The target was a bacterial DUF4359 domain-containing protein.

Target sequence: MLAIALGGLVLAATAAEASSPDAWAKHEKEVISSCLKTSGLRNAQPVGKIVNFADDVGYDALLVRGNYPQAQMNNQVGQSLCLFNRKTRKAYTSEANQLKQPSTQSSQR

Starting nanobody binder, numbered sequentially along the chain: QVQLQESGGGLVQAGGSLRLSCAASAADAIFVKMGWYRQAPGKERAAAAAAFWSGKTFAADSVKGRFTISRDNAKNTVYLQMNSLKPEDTAVYYCAAYDLDSDEDNYWGQGTQVTVSS

Co-folded model of the target and the binder:
């Protein structure tokens, strides 16, 4: 009767613990930290908020901005989109200079 | 070197309101969590509310519905709107921040006294 679908219970317990403040802190730190590191940008900073996709997609998305580290780039600004897989805990980034963060004002010149 | 500066504490009658603010001095720091702990006389310090970089918030059961936490990531500042205050809310309120690069304890402010008279 202690139906130890322990595999399932472990997953459910993990999800339940992710709702506590400490579990959220660890999760968000991991998402941001992994995305900044994987971007390879110097002085990398998150841009905007983490976008949490539904569990059946299972990714968090984060835009990252920083400076290219190569000397020939002369500190030019770069932007990457990061996808963080919630199951594998791995981050993947791709250059995304075309993506714009939502802005309250656009400059038309 | 992070410094947290609280403001907004004071003396207020039961049923009243206060708004606490806490600004972090580090312009480029990323604080995954910022929040408020409180310590009443003779009690251990306990979490009151927290706000995460994502906008997710948590509040202790004893303050839910009365306290609202918010933050401004660009200013590294967290706010606590405290409504319907009770004498039991009397405590020193400490700002705390958890930065991206550390698994260590929170950075702490020096605390601000909130006193709720009956």
């Amino acid at each position: 009767m202690l139906a130890i679908a322990l595999g399932g219970l472990v997953l459910a317990a993990t999800a339940a613990e992710a709702s506590s403040p400490d579990a959220w802190a660890k999760h968000e730190k991991e998402v941001i930290s992994s995305c900044l590191k994987t971007s390879g940008l110097r002085n990398a900073q998150p841009v905007g908020k983490i976008v949490n996709f539904a569990d059946d997609v299972g990714y968090d998305a984060l835009l990252v901005r920083g400076n290219y580290p190569q000397a020939q780039m002369n500190n030019q600004v770069g932007q990457s989109l990061c996808l963080f897989n919630r199951k594998t805990r791995k981050a993947y980034t791709s250059e995304a200079n075309q993506l714009k963060q939502p802005s309250t004002q656009s400059s038309q010149r | 070197q992070v410094q947290l500066q609280e403001s907004g504490g004071g003396l207020v009658q039961a049923g009243g309101s206060l708004r606490l603010s806490c600004a972090a001095s580090a312009a480029d720091a990323i604080f995954v969590k910022m929040g408020w702990y409180r310590q009443a006389p003779g009690k251990e310090r306990a979490a009151a509310a927290a706000a995460f970089w994502s906008g997710k918030t948590f509040a202790a059961d004893s303050v839910k519905g009365r306290f609202t936490i918010s933050r401004d990531n660009a200013k590294n500042t967290v706010y606590l709107q405290m409504n319907s205050l009770k004498p039991e809310d009397t405590a020193v309120y400490y700002c705390a921040a958890y930065d991206l690069d550390s698994d260590e304890d929170n950075y702490w402010g020096q605390g601000t006294q909130v006193t709720v008279s009956s």

All structures and binding outcomes reported here came from computation, and none was measured experimentally.

The first step combined D to S at position 28 in CDR1 with Y to Q at position 98 in CDR3, and produced tighter predicted binding than the starting sequence. Binder D28 had made a backbone hydrogen bond to target Q45, whereas S28 only grazed that residue. Binder Y98 had rested against the helical target residues A25 and K29; Q98 instead hydrogen-bonded to K29, and binder V32 lost contact with A25. An amide may suit the lysine better than a bulky ring, although neither substitution was tested alone. The variant became the parent sequence, the best design so far and the basis for further substitutions.

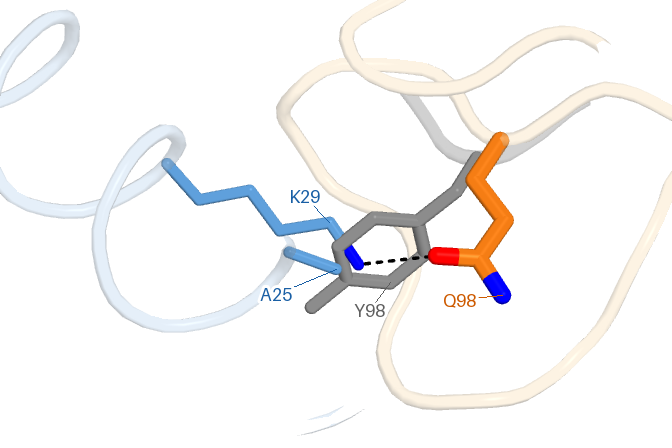
Y to Q at position 98 near target A25 and K29, with the old side chain in gray, the new one in orange and target residues in blue. Here and below, any dashes link polar atoms that lie close in one sampled model; the text follows the consensus of the predictions, so the two can differ.

The variant with K to M at position 56 in CDR2 was predicted to engage the target about as strongly as the parent sequence did. Both side chains lay against target W24, which suggested that this contact used the hydrocarbon portion of the lysine and did not need its charge. K56 was retained.

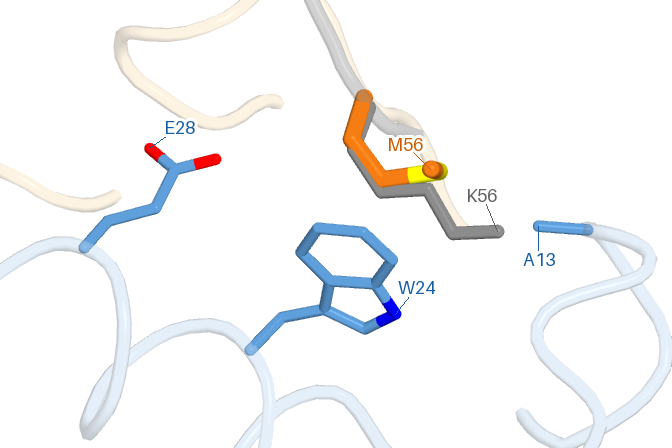
K to M at position 56 near target W24 and E28, with the old binder superimposed on the new pose.

The next step examined F to M at position 52 and S to V at position 54, both in CDR2, and predicted binding was diminished. Binder F52 had covered target P21, W24, A25 and E28, while M52 no longer reached P21. Binder S54 had hydrogen-bonded to target E28 through both backbone and side chain; V54, which has no hydroxyl, made only packing contacts with target E28, K49 and I50. Binder I30 also lost contact with target P46. Either substitution could have caused the decline, and neither was kept.

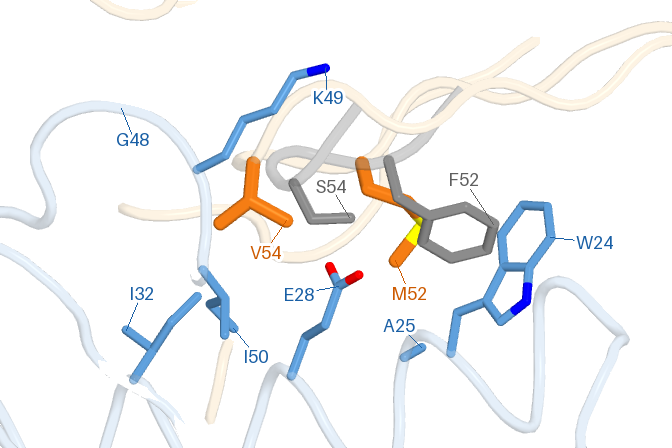
F to M at position 52 and S to V at position 54, with target W24, A25, E28, K49 and I50.

Once F to Q at position 52 and S to P at position 54 were introduced, the binder was predicted to bind far more loosely. The variant could not be placed reliably on the target, so its contacts were unknown. Glutamine removed the aromatic surface that had faced the target helix, and proline lacks both a hydroxyl and a backbone NH, so disrupted packing and weaker bonding to target E28 were plausible causes. The parent sequence was unchanged.

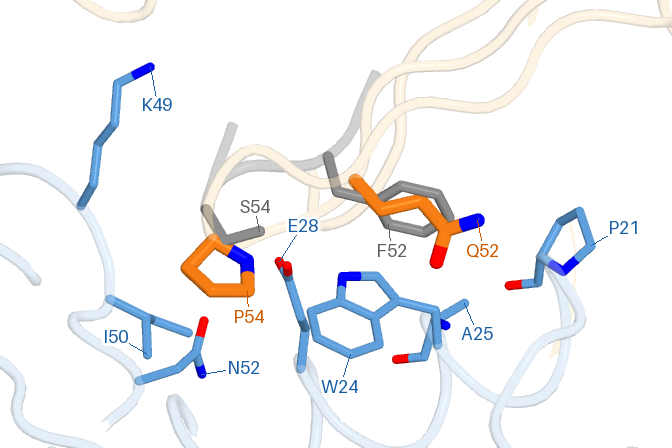
F to Q at position 52 and S to P at position 54, overlaid on the earlier pose near target P21, W24, E28 and I50.

F to Y at position 52 with S to D at position 54 was predicted to strongly disfavor complex formation. Binder Y52 gained a hydrogen bond to the backbone of target P21 but no longer touched E28. Binder D54 hydrogen-bonded to target W24 and kept the backbone bond to E28, yet brought a negative charge close to that glutamate. Binder F58 also lost its contact with W24. Charge repulsion may have outweighed the new bonds, and the pair was discarded.

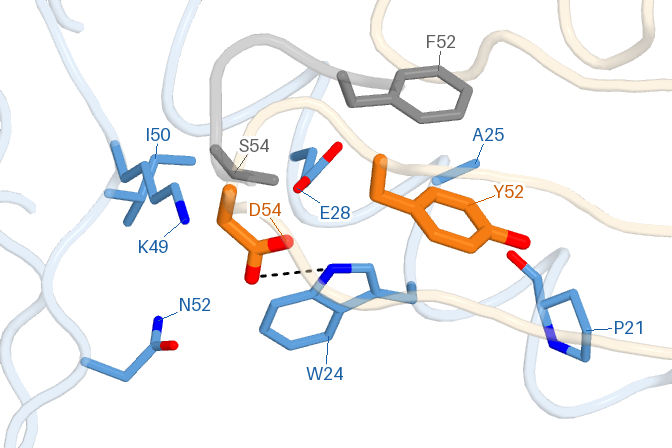
F to Y at position 52 and S to D at position 54, with target P21, W24, A25 and E28.

For K to Y at position 33 in CDR1, the direction of predicted binding was downward. Binder K33 had only brushed target D22, and Y33 made no consistent contact. A long-range attraction between lysine and aspartate may have been lost, but the contacts did not explain the result. K33 stayed.

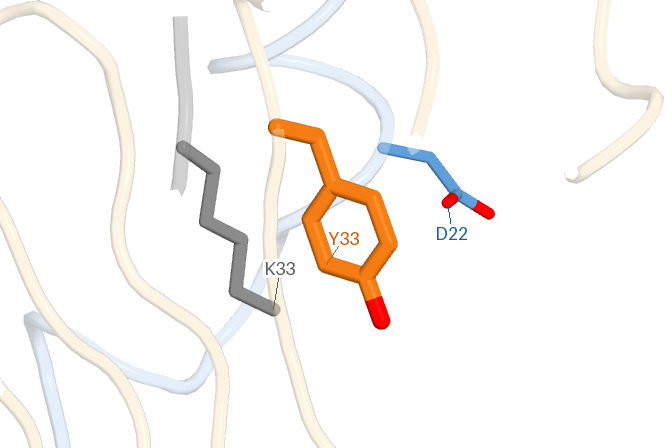
K to Y at position 33, with target D22.

L to K at position 100 in CDR3 produced far looser predicted binding than the parent sequence. Binder L100 had packed against target K29 and I32, and no dependable pose emerged for the variant. A positive charge would probably be unwelcome between another lysine and a nonpolar isoleucine. The leucine was kept.

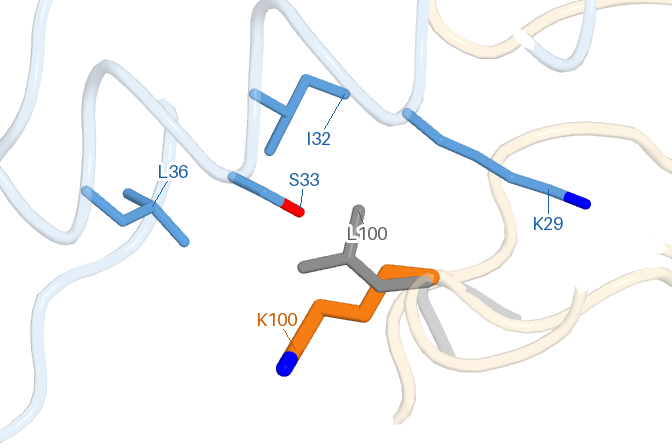
L to K at position 100, overlaid on the earlier pose near target K29, I32, S33 and L36.

The variant with I to R at position 30 in CDR1 and D to G at position 103 in CDR3 was predicted to engage the target far less strongly than the parent sequence did. Binder I30 had rested on the target loop at Q45 and P46, and binder D103 had made a backbone hydrogen bond to target K29. The variant's placement was uncertain. Losing a compact hydrophobic side chain, losing an acid near K29, or both could have been responsible, and the pair was dropped.

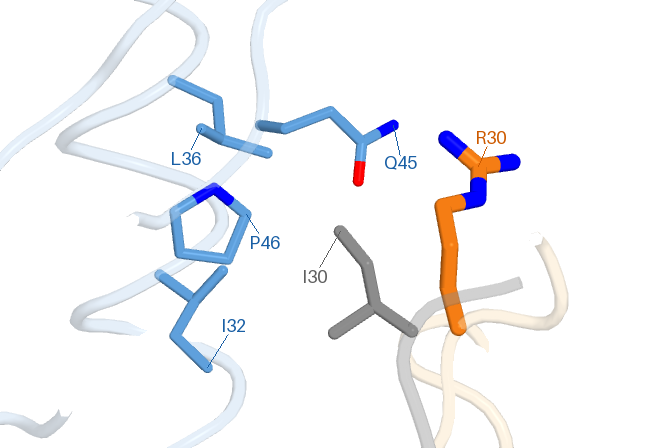
I to R at position 30, overlaid on the earlier pose near target I32, L36, Q45 and P46.

The following step examined F to Y at position 52 with K to A at position 56, and predicted binding was greatly diminished. Both original residues had touched target W24, but the variant gave no reliable structure for comparison. The added hydroxyl may have fitted poorly against the helix, or alanine may have been too short to reach W24. Neither substitution was carried forward.

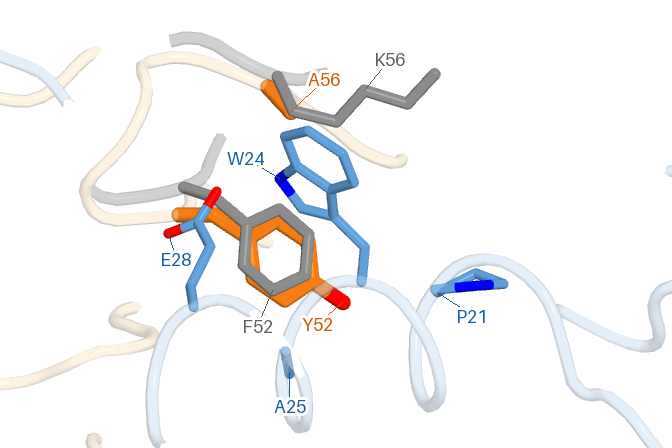
F to Y at position 52 and K to A at position 56, with target P21, W24, A25 and E28.

With S to K at position 102 in CDR3, the binder was predicted to bind much as before. Serine and lysine made the same backbone hydrogen bond to target K29, and the longer side chain added no contact. The parent sequence kept S102.

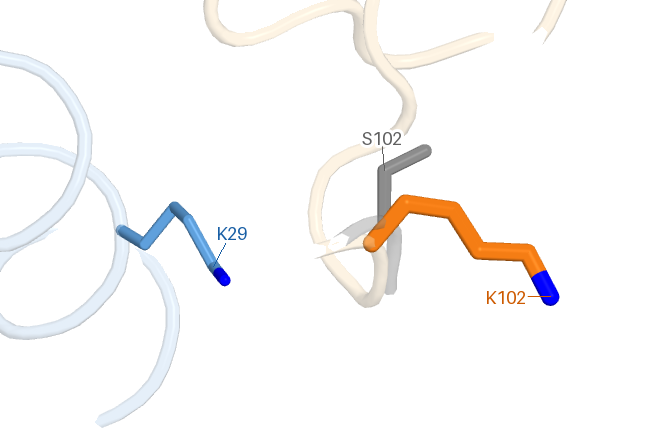
S to K at position 102, with target K29.

S to Q at position 54 was predicted to disfavor complex formation. Binder Q54 preserved the backbone bond to target E28 and the packing against target I50, and added a hydrogen bond to the I50 backbone. However, the side-chain bond to E28 disappeared. This single substitution suggested that a short hydroxyl aimed at the glutamate was worth more than the new bond, and serine was retained.

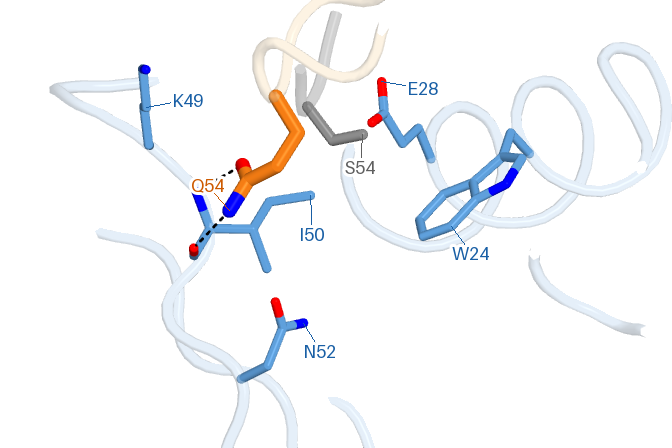
S to Q at position 54, with target W24, E28, K49 and I50.

For S to Y at position 54 with K to R at position 56, predicted binding moved sharply downward. No trustworthy pose was obtained. Tyrosine may have been too large for the space that serine occupied between target E28 and I50, although an effect of arginine beside target W24 could not be excluded. The parent sequence stood.

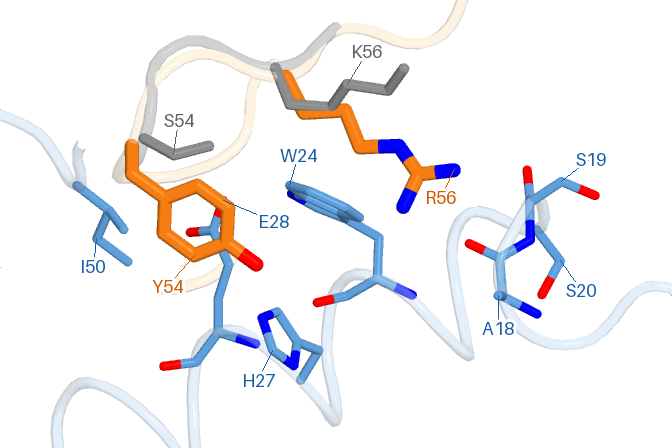
S to Y at position 54 and K to R at position 56, overlaid on the earlier pose near target W24, E28 and I50.

F to K at position 52 produced far looser predicted binding than the parent sequence. The new contacts could not be established, but a flexible, charged chain was probably a poor replacement for the flat ring that had covered target P21, W24, A25 and E28. The nearby glutamate evidently did not compensate, and F52 remained.

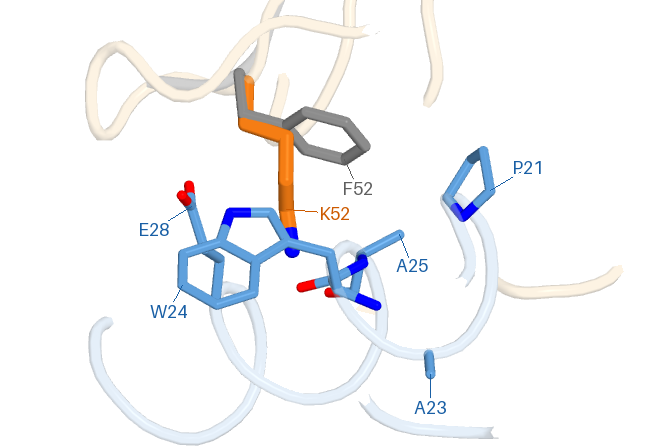
F to K at position 52, overlaid on the earlier pose near target P21, W24, A25 and E28.

The variant with W to E at position 53 and G to Q at position 55, both in CDR2, was predicted to engage the target more strongly than the parent sequence did. Binder W53 had packed against target I32 and P46 and hydrogen-bonded to the backbone of G48. Binder E53 instead touched I32 and K49 and bonded to the backbone of I50. It kept the backbone bond to target E28, though its charge now lay near that acid. Binder Q55 settled against target K49, which glycine had scarcely reached, and binder framework residue N73 gained a hydrogen bond to the G48 backbone. Fuller engagement of this target loop may have offset the repulsion. Both substitutions entered the parent sequence, with their separate contributions unresolved.

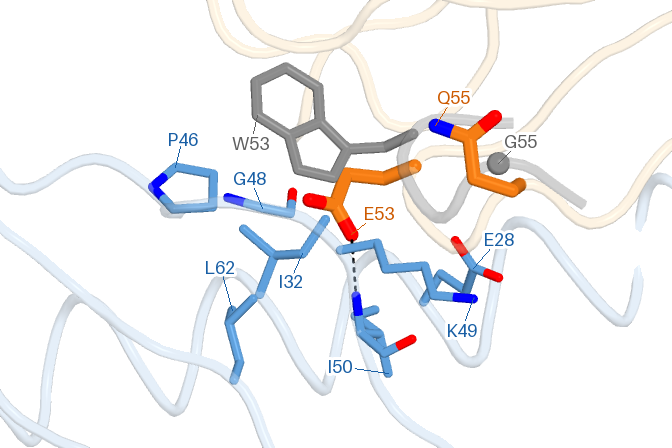
W to E at position 53 and G to Q at position 55, with target E28, I32, P46, G48, K49 and I50.

E to H at position 53 was then examined, and predicted binding was greatly enhanced. Binder H53 kept the backbone bond to target E28, the hydrogen bond to the I50 backbone and the packing against I32 and K49. It also packed against target P46 and I50, and the like-charge pairing with E28 was gone. A small, largely neutral ring able to hydrogen-bond appeared to combine useful features of tryptophan and glutamate. This variant became the parent sequence.

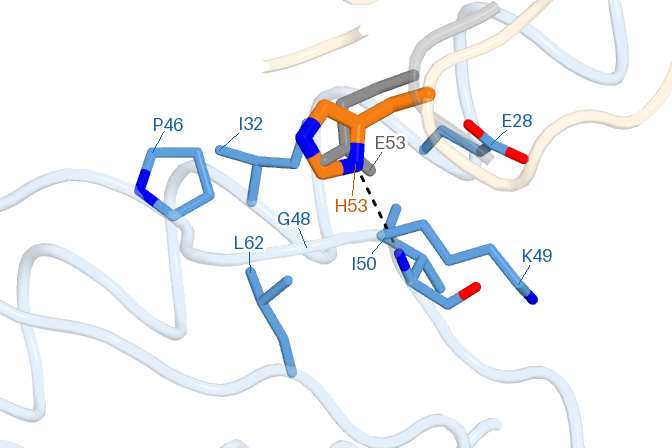
E to H at position 53, with target E28, I32, P46, K49 and I50.

Once S to N at position 54 and L to H at position 100 were introduced, the binder was predicted to bind far more loosely. In the parent sequence, S54 hydrogen-bonded to target W24 as well as E28, and L100 lay against target K29 and I32. The variant had no well-defined pose. Asparagine may have upset the hydrogen-bond geometry, and histidine may have been too polar for the leucine's site. Both were set aside.

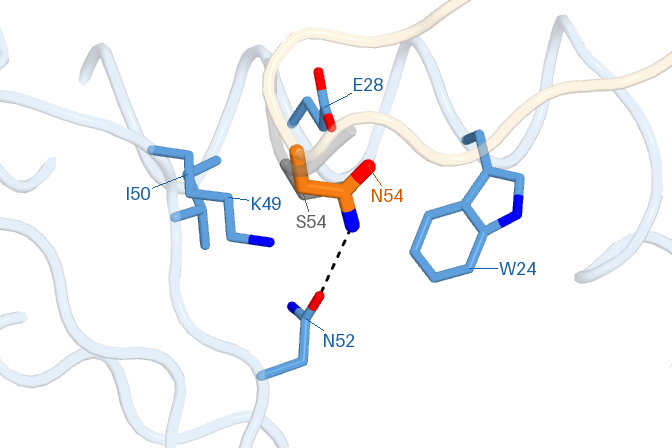
S to N at position 54, overlaid on the earlier pose near target W24, E28 and I50.

S to R at position 28 with F to L at position 52 was predicted to strongly disfavor complex formation. Binder R28 kept the backbone bond that S28 by then made to target Q45, and added packing and a hydrogen bond with target N43. Binder L52, however, did not reach target P21, and binder H53 lost its contacts with target K49 and I50. The losses around CDR2 probably outweighed the gain in CDR1, and the pair was not kept.

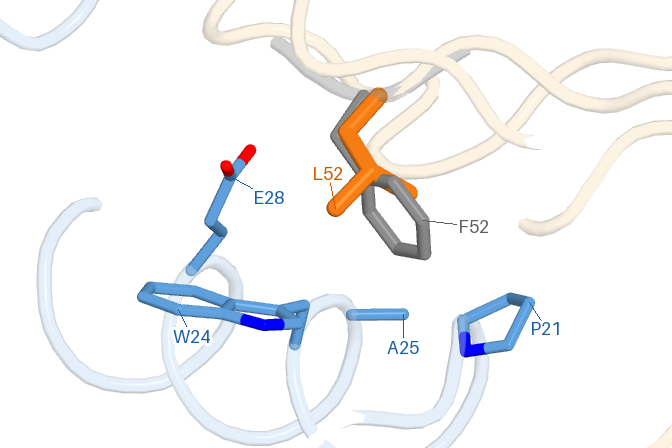
F to L at position 52, with target P21, W24, A25 and E28.

For F to W at position 58 in CDR2, predicted binding showed no clear movement. Binder F58 had spanned target S19, S20, P21 and W24, whereas W58 touched only P21. Binder F52 lost contact with target E28, while binder I30 gained contact with target I32. These changes did not readily explain the neutral result, and F58 was retained.

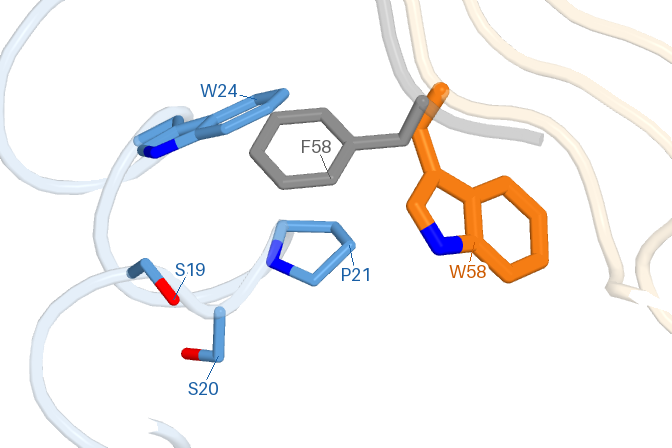
F to W at position 58, with target S19, S20, P21 and W24.

S to N at position 102 produced far looser predicted binding than the parent sequence. The backbone bond to target K29 persisted, and binder Q98 gained a hydrogen bond to that lysine. However, binder D103 lost the salt bridge to K29 that it made in the parent sequence, and binder V32 lost contact with target A25. Since lysine had been tolerated here in an earlier parent sequence, an indirect rearrangement seemed a likelier cause than size alone. The substitution was rejected.

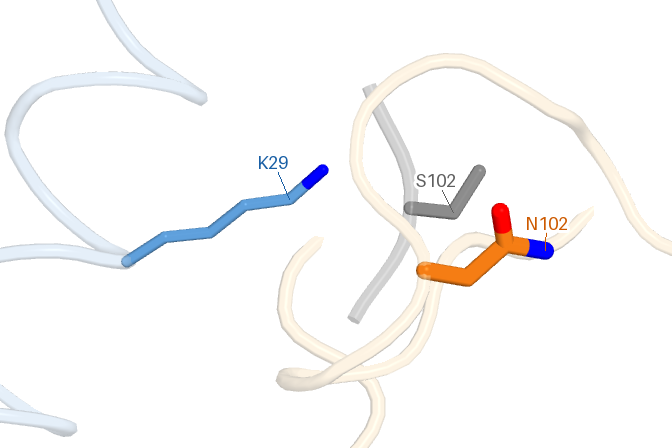
S to N at position 102, with target K29.

The best design overall carried D to S at position 28, W to H at position 53, G to Q at position 55 and Y to Q at position 98. It was predicted to bind far more tightly than the starting nanobody, and its interface was modelled with confidence.

Final sequence: QVQLQESGGGLVQAGGSLRLSCAASAASAIFVKMGWYRQAPGKERAAAAAAFHSQKTFAADSVKGRFTISRDNAKNTVYLQMNSLKPEDTAVYYCAAQDLDSDEDNYWGQGTQVTVSS

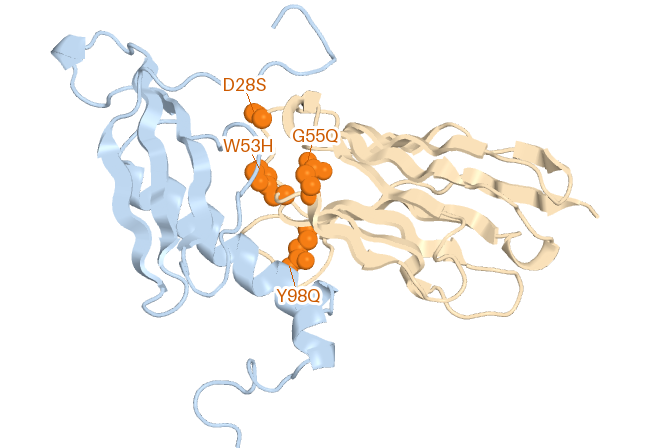
The whole final complex, with the target in pale blue, the binder in pale orange and side chains that differ from the start as orange spheres.

Overall, the predictions favored a binder whose CDR2 bridged the target helix around W24 and E28 and the target loop from P46 to I50. That meant phenylalanine at binder position 52 to cover the helix, histidine at 53 to pack against and hydrogen-bond to the loop, and serine at 54 to bond to W24 and E28. In CDR3, they favored a nonpolar leucine at 100 beside target K29 and I32, and apparently an intact salt bridge from binder D103 to K29. Binder I30 and V32 supplied further packing, while S28, Q55 and Q98 were favored only as members of pairs. Methionine at 56, tryptophan at 58 and lysine at 102 were tolerated without benefit. The predictions disfavored lysine at 52 or 100, glutamine at 54, tyrosine at 33 and asparagine at 102, and preferred histidine to an acid beside target E28. Every variant that replaced binder F52 or S54 had weaker predicted binding, even when it formed new hydrogen bonds.